Our target is a nucleotide pyrophosphohydrolase, or possibly one domain of it, from an unclassified member of Candidatus Saccharibacteria. The binder is a nanobody.

Here is the target: MSDVTDLQKRAMLLRERYNEINDRNGYARWNGQDYTSGLVGDVGDLIKIVMAKENKRSGSDIDDKLRHELGDILWSLFVIAETYNINLEQAFYQTMQELEQRLAA

And here is the nanobody we start from: QVQLQESGGGLVQAGGSLKLSCTASGLTSSLKVMGWFRQIARKKREFVASIMLSIGNTNYLDSVKGRFIISRDDAKNTLYLQMNSLKPEDTAVYYCAARGRHPGTDAPEVYDYWGQGTQVTVSS

Computed backbone of the complex, before any changes:
Amino acid sequence: MSDVTDLQKRAMLLRERYNEINDRNGYARWNGQDYTSGLVGDVGDLIKIVMAKENKRSGSDIDDKLRHELGDILWSLFVIAETYNINLEQAFYQTMQELEQRLAA
Amino acid sequence: QVQLQESGGGLVQAGGSLKLSCTASGLTSSLKVMGWFRQIARKKREFVASIMLSIGNTNYLDSVKGRFIISRDDAKNTLYLQMNSLKPEDTAVYYCAARGRHPGTDAPEVYDYWGQGTQVTVSS
Repeated sequence: MSDVTDLQKRAMLLRERYNEINDRNGYARWNGQDYTSGLVGDVGDLIKIVMAKENKRSGSDIDDKLRHELGDILWSLFVIAETYNINLEQAFYQTMQELEQRLAA
Repeated sequence: QVQLQESGGGLVQAGGSLKLSCTASGLTSSLKVMGWFRQIARKKREFVASIMLSIGNTNYLDSVKGRFIISRDDAKNTLYLQMNSLKPEDTAVYYCAARGRHPGTDAPEVYDYWGQGTQVTVSS
């Protein structure tokens, strides 16, 4: 996996490209609520993909769909984190530490 | 390849209703969002409405919100636009469109597939 900082930077650059498209077309820029709503949709798609994979249903590209969907979800998480000035790597480590301490108690 | 075919356009008096349909064929399992755009002569295509195919979340142009209803029938791979309380300014060619990825926009340049369009004319 690439450096988490590089991933967050790429997510921000892509968001800026979409902001430019929205500006040119006279649309409002997507805010944190918009990206969160998109994430909910991506999670719904993930559920369907996982169900198809677990049932071994035919789908010539089910593994490709799973890879793309996980990428979209990760991108959305980085964009949301950047929107609210959250260091996502630090948040993940802090959450893991809290959960591990709870289990050790 | 995804192919989209619209139907249901026509001439209607102000205050009337129309229901547009769009049938999708081909590799439709790759689609995440379908939507409707419209084009008034010599202007850019304008977003009208979209629906996320997985969970049914919808988005609408402010000027049509409350009058237009987007919906779909997954079994028939068909997208609908119920247009109520039509106004002369709704007169346009209406296009069905679809895309497979989650972008941060509903601008027309991120939609991968387009129908040929159906004319809606609202007379005063």

We number residues sequentially along each chain, without an antibody scheme. Every structure and every change in binding you will see is computed, and none is measured.

The site is mostly helical, with a loop running through it. At the outset, the binder's CDR3 lies along target Y18, I21, N22 and N25, and its framework residue F47 meets Y27 in that loop. CDR2 rests on target V40, G41 and D45, while K32 in CDR1 pairs with the acidic D42, E69 and D72. Each mutant is made from the running best and compared with it.

## Mutant 1: G104V+T105V

The predicted affinity conferred by G104V+T105V trails that of the starting design. In the original CDR3, the G104 backbone and T105 both hydrogen-bond to target N22, and T105 also leans on Y18 and I21. The mutations add bulk at 104 and remove a hydroxyl at 105. No reliable binding pose emerges, so we cannot trace the damage to either one. We keep the starting design.

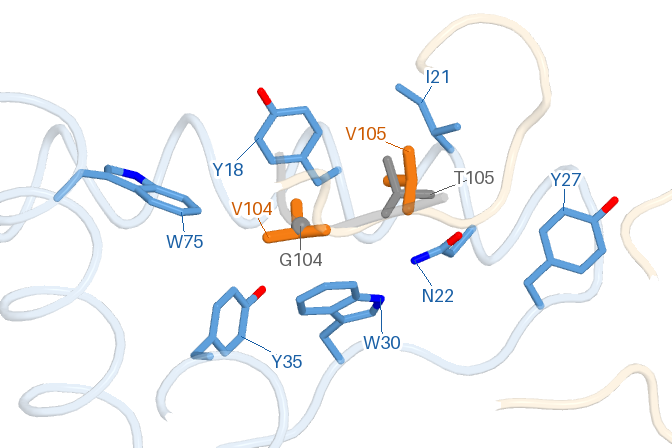
G104V+T105V near target Y18, I21 and N22, with old side chains gray, new ones orange and target residues blue. Here and below, any dashes link polar atoms that lie close in one sampled model; the discussion ignores those that don't recur across predictions.

## Mutant 2: S29Q

For complex formation, the computed consequence of S29Q is a loss. Binder S29, in CDR1, hydrogen-bonds to target K65. Glutamine can make such bonds too, but its length may suit this spot poorly. That is only a guess, since the mutant's placement on the target is uncertain. Serine stays.

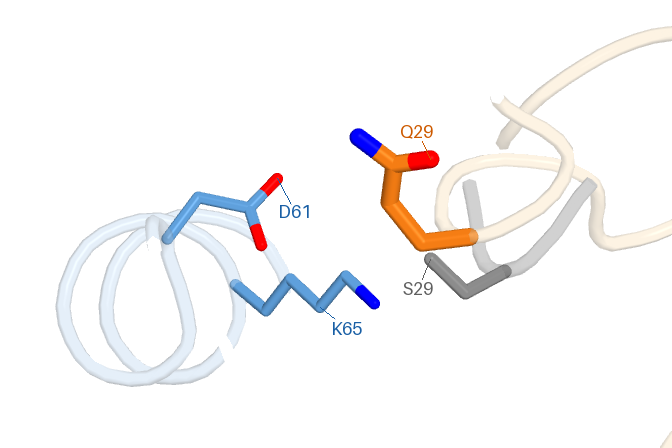
S29Q laid onto the earlier design's pose, beside target D61 and K65.

## Mutant 3: N59R

For the N59R variant, we'd expect stronger binding than the running best's. The asparagine in CDR2 has no lasting contact with the target. Arginine reaches across, forms a salt bridge with target D34, lies against W30 and D34, and hydrogen-bonds to the A28 backbone. A long, positively charged side chain seems well matched to an acid beside an aromatic ring.

The neighbors adjust too. Binder M52 now meets target W30, N57 bonds to D34, and I55 trades G41 for S37, while K32 lets go of D72 and S54 loses its bond to the G41 backbone. We carry N59R forward.

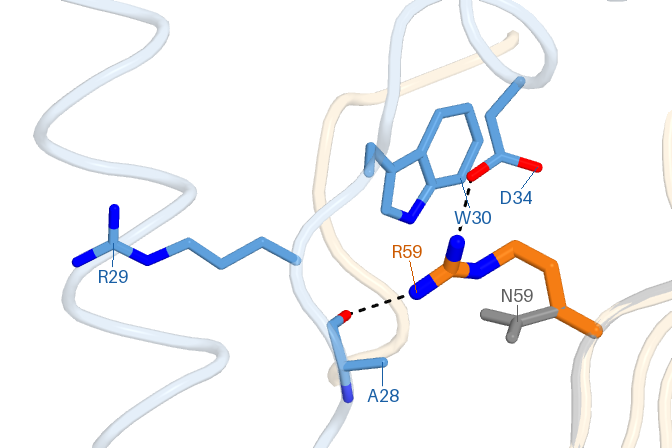
N59R with target A28, R29, W30 and D34, the old binder laid onto the new pose.

## Mutant 4: N57Y

Variant N57Y brings a predicted gain in affinity. Binder N57, also in CDR2, hydrogen-bonds to target D34 and touches S37. Tyrosine preserves that bond and spreads across Q33, D34 and S37. The likely benefit is more buried surface without giving up the polar interaction. N57Y joins the running best.

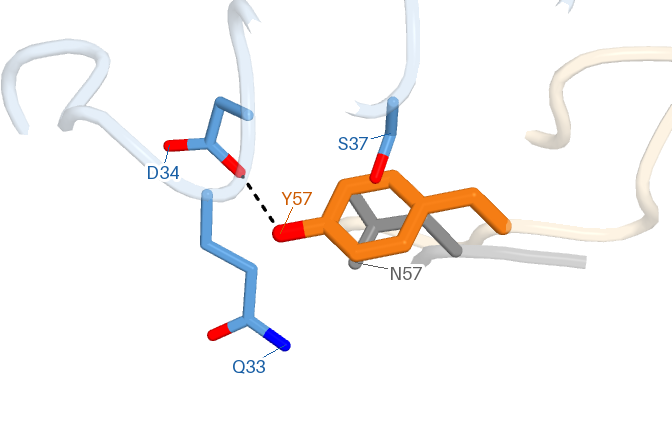
N57Y against target Q33, D34 and S37.

## Mutant 5: R59Y

It seems from the prediction that R59Y is strongly unfavorable to binding. Tyrosine still covers target W30 and D34, but the salt bridge to D34 and the bond to the A28 backbone disappear. Binder L61 also leaves target Y27, though T105 picks up I21. We can infer that bulk alone cannot replace arginine's charge and hydrogen bonding, and we keep R59.

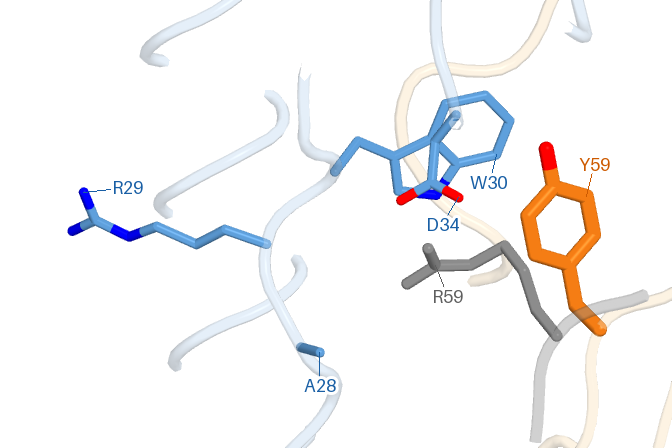
R59Y beside target A28, R29, W30 and D34.

## Mutant 6: D106G

With D106G, the modelled binder appears to hold the target far less tightly. D106, in CDR3, rests against target Y27 and hydrogen-bonds to W30 and, through its backbone, to N22. Glycine hardly reaches any of them. Binder T105 gains I21, but R59 loses some of its hold on target A28 and D34, and L61 leaves Y27. The aspartate probably braces CDR3 against the target's loop, so it stays.

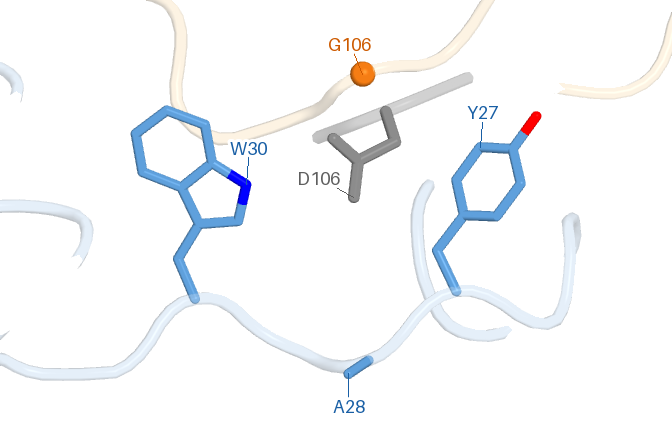
D106G near target Y27, A28 and W30.

## Mutant 7: Y57R+P103F

The predicted affinity conferred by Y57R+P103F about equals that of the running best. Arginine at 57 covers target Q33, D34 and S37 as tyrosine does, with a salt bridge to D34 and a hydrogen bond to Q33. In CDR3, phenylalanine meets target Y18, just as proline does. Both may be tolerated, or their effects may cancel. We take neither forward.

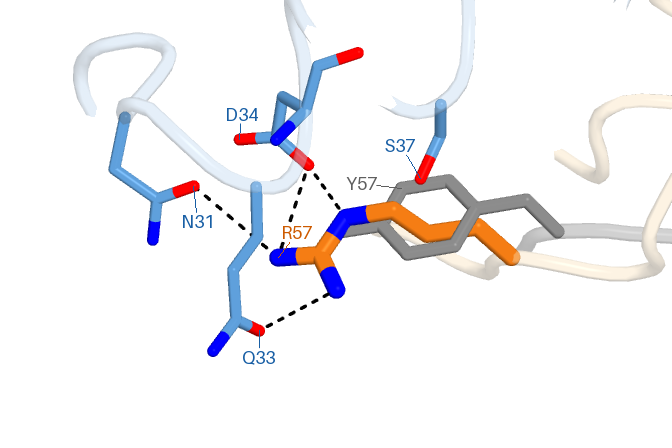
Y57R with target N31, Q33, D34 and S37.

## Mutant 8: A107W

The computed consequence of A107W for complex formation is essentially nil. Alanine at this CDR3 position only grazes target I21, N25 and Y27. Tryptophan settles against I21, but perhaps too much of the ring remains exposed for that to pay. We stay with alanine.

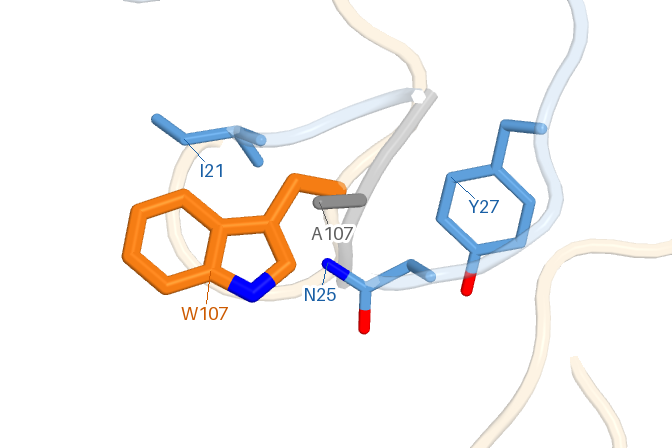
A107W near target I21, N25 and Y27.

## Mutant 9: R59N

For the R59N variant, we'd expect weaker binding than the running best's. Restoring the original asparagine gives up arginine's contacts with target A28, W30 and D34. Binder L61 also loses Y27, and H102 its bond to D42. So arginine still seems to matter with Y57 beside it, and we retain it. The contacts don't tell us why tyrosine fares even worse here than asparagine.

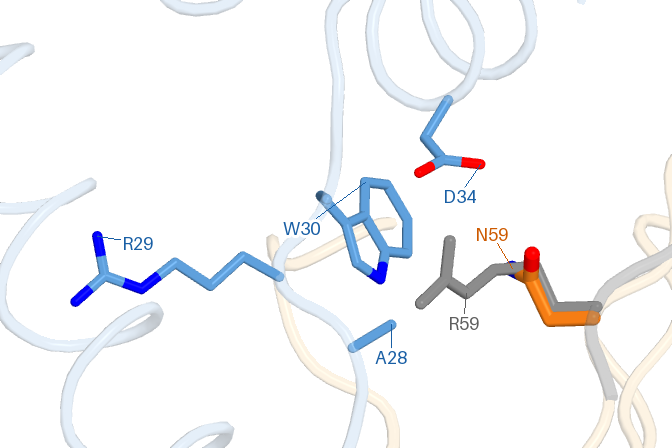
R59N beside target A28, R29, W30 and D34.

## Mutant 10: G104V

Variant G104V, this time alone, brings a large predicted loss in affinity. Valine reaches target Y18, Y35 and W75, which sounds like good hydrophobic packing. But glycine's backbone bond to N22 goes, and binder P103 comes away from Y18. The side chain probably crowds this turn of CDR3 out of position. Glycine stays.

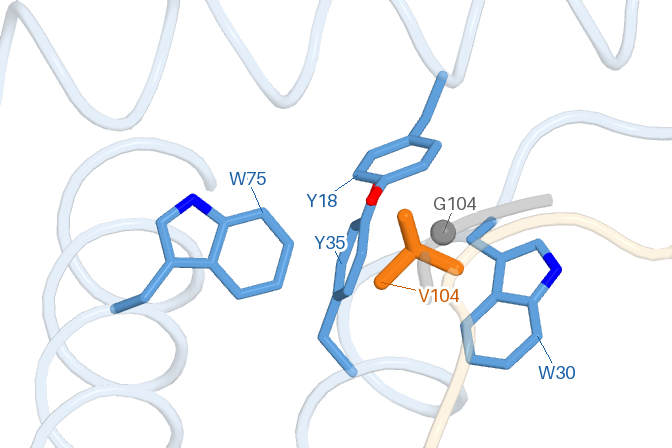
G104V among target Y18, W30, Y35 and W75.

## Mutant 11: M52L+T105I

It seems that M52L+T105I, modelled in the running best, is unfavorable to binding. In CDR2, methionine spans target W30, S37 and G38, whereas leucine retains only S37. In CDR3, isoleucine keeps Y18 and adds I21, but lacks threonine's hydrogen bond to N22.

Other CDR3 contacts shift. Binder R101 meets target D72, P103 moves from Y18 to W30 and Y35, and H102 loses contact with G38 and its bond to D42. Either mutation could be responsible, and we adopt neither.

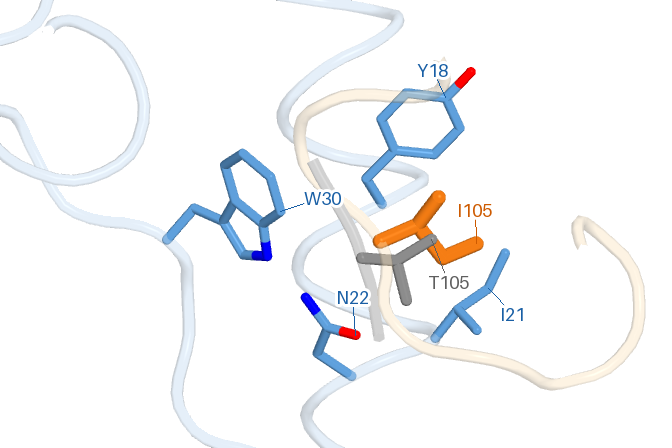
T105I with target Y18, I21, N22 and W30.

## Mutant 12: I55V+P103I

With I55V+P103I, the binder is predicted to hold the target more tightly. In CDR2, isoleucine at 55 touches target S37, and the shorter valine sits against V40 instead, a natural hydrophobic partner. In CDR3, isoleucine takes over proline's contact with target Y18 and lifts the ring's constraint on the backbone. Either could improve the fit, and we cannot divide the credit. Both go forward.

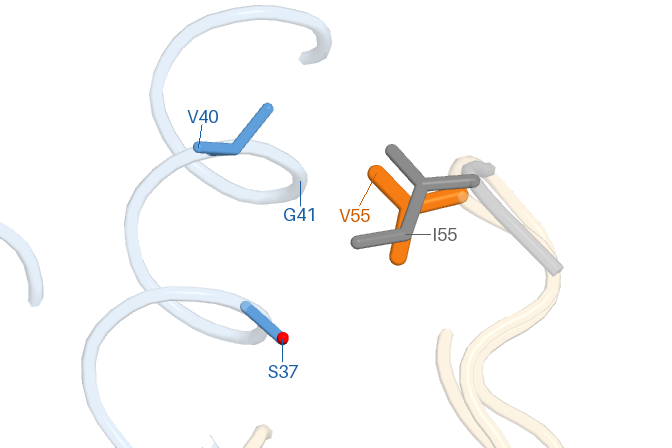
I55V beside target S37, V40 and G41.

## Mutant 13: S54T

The predicted affinity conferred by S54T roughly matches that of the running best. By now, serine at this CDR2 position only brushes target G41. Threonine makes closer contact there and hydrogen-bonds to D45. An exposed hydrogen bond competes with water, which may be why it buys so little. We keep serine.

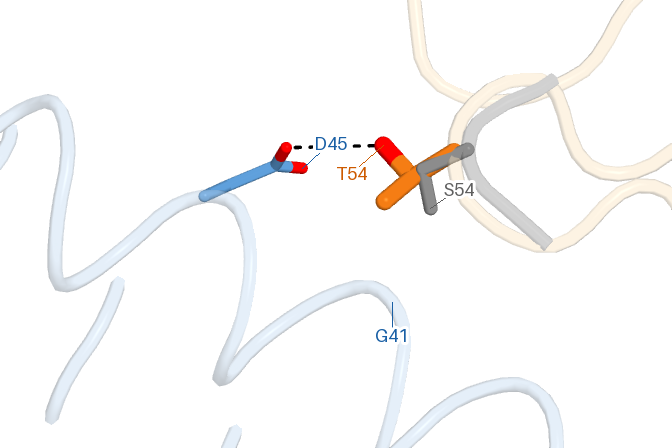
S54T with target G41 and D45.

## Mutant 14: K32R

For K32R, the computed consequence for complex formation is a loss. Binder K32 now forms salt bridges with target D42, D45 and E69. Arginine has the same charge, yet it engages only D45. Lysine's compact ammonium group presumably fits among these acids better than a broad guanidinium does. K32 stays.

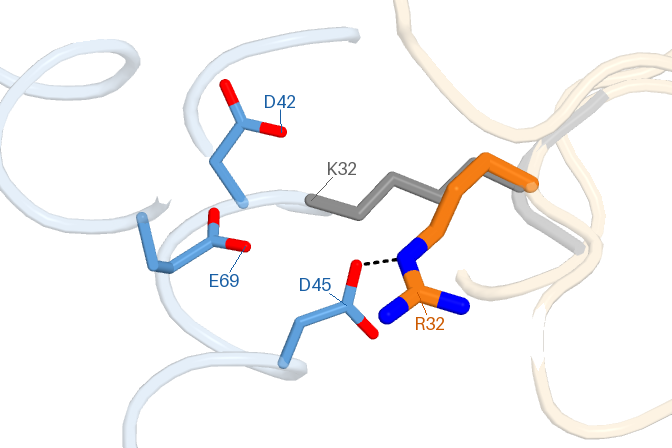
K32R facing target D42, D45 and E69.

## Mutant 15: K32R+G104A

For the K32R+G104A variant, we'd expect much weaker binding than the running best's. Arginine again keeps only target D45. Alanine at 104 preserves the backbone bond to N22 and touches Y18, W30 and Y35, but binder H102 loses its bond to the G38 backbone, and L61 leaves Y27. The drop exceeds that of K32R alone, suggesting that even a methyl group at 104 disturbs the fit. We keep neither mutation.

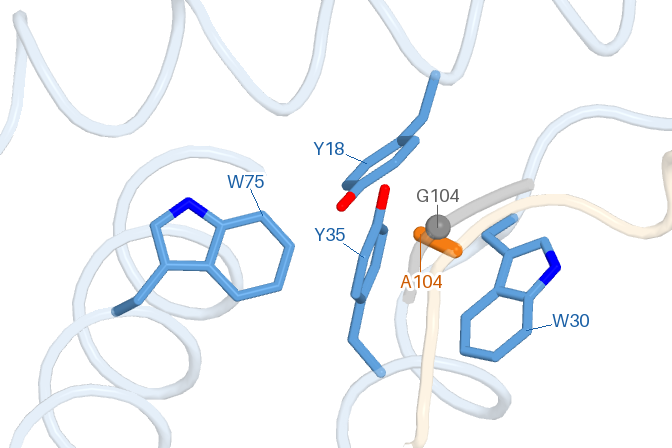
G104A among target Y18, W30, Y35 and W75.

## Mutant 16: Y57G

Variant Y57G shows a large predicted loss in affinity. Without the side chain, the binder gives up tyrosine's coverage of target Q33, D34 and S37, along with its hydrogen bond to D34. Binder V55 picks up S37, apparently small compensation. This fits the idea that position 57 needs both surface and a polar partner for D34. Tyrosine stays.

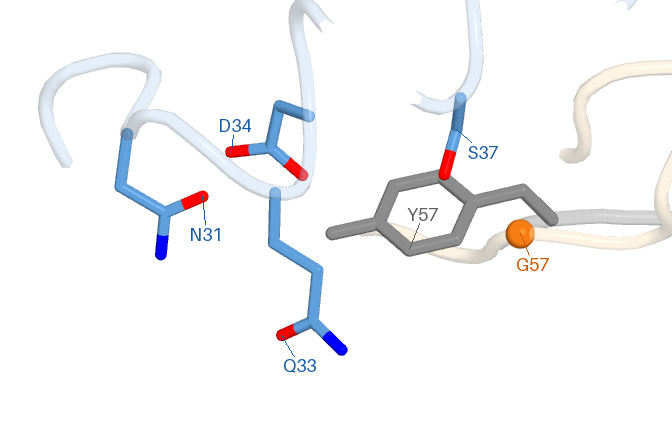
Y57G near target N31, Q33, D34 and S37.

## Mutant 17: G104Y

It seems that G104Y, as modelled, is strongly unfavorable to binding. Tyrosine reaches in among target Y18, W30, Y35 and W75 and hydrogen-bonds to S76. But the backbone bond to N22 is lost, and binder H102 shifts from G38 and G41 toward D42. As with valine and alanine, new contacts seem to come at the expense of the loop's seating. We keep glycine.

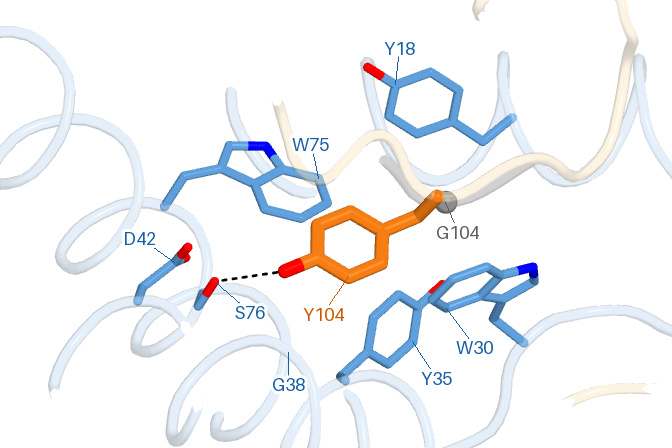
G104Y with target Y18, W30, Y35, W75 and S76.

## Mutant 18: M52F

With M52F, the binder is predicted to hold the target about as tightly. Phenylalanine covers target W30, S37 and G38, the same patch as methionine. Unlike the leucine we saw earlier, both seem to have the reach to span it. Methionine stays.

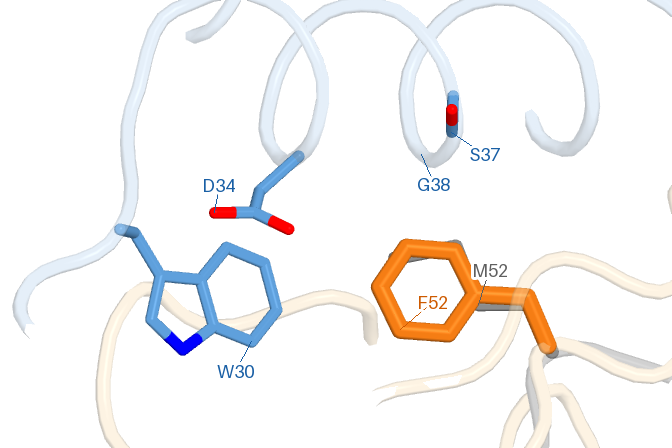
M52F against target W30, D34, S37 and G38.

## What this target wants

The overall best is mutant 12, which carries I55V+N57Y+N59R+P103I. Its modelled interface is confident, and its predicted binding is far stronger than at the start.

Here is its sequence: QVQLQESGGGLVQAGGSLKLSCTASGLTSSLKVMGWFRQIARKKREFVASIMLSVGYTRYLDSVKGRFIISRDDAKNTLYLQMNSLKPEDTAVYYCAARGRHIGTDAPEVYDYWGQGTQVTVSS

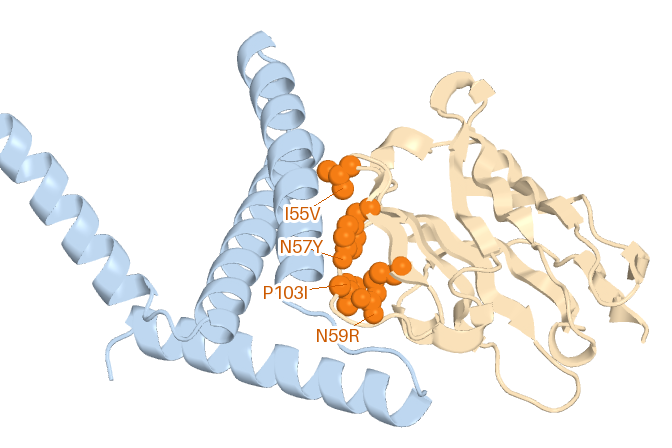
The final complex, with the target pale blue, the binder pale orange and side chains that differ from the start as orange spheres.

In CDR2, the predictions favor arginine at 59, pairing with target D34 and reaching W30 and A28, and a large, hydrogen-bonding side chain such as tyrosine at 57. Methionine or phenylalanine suits 52. Valine at 55, against target V40, is favored together with isoleucine at 103, against Y18.

In CDR1, they favor lysine at 32 for the target's acidic cluster. In CDR3, they favor keeping G104, T105 and D106, which all bond to target N22. Binder R101 and H102, at target D72 and D42, and framework F47 and L61, at Y27, complete the interface, though we have not varied them.

Enlarging 54 or 107 brings no predicted benefit. The things to avoid are glutamine at 29, arginine at 32, trading away R59, stripping 57 or 106 to glycine, and adding a side chain at 104, however inviting the target's nearby aromatic rings look.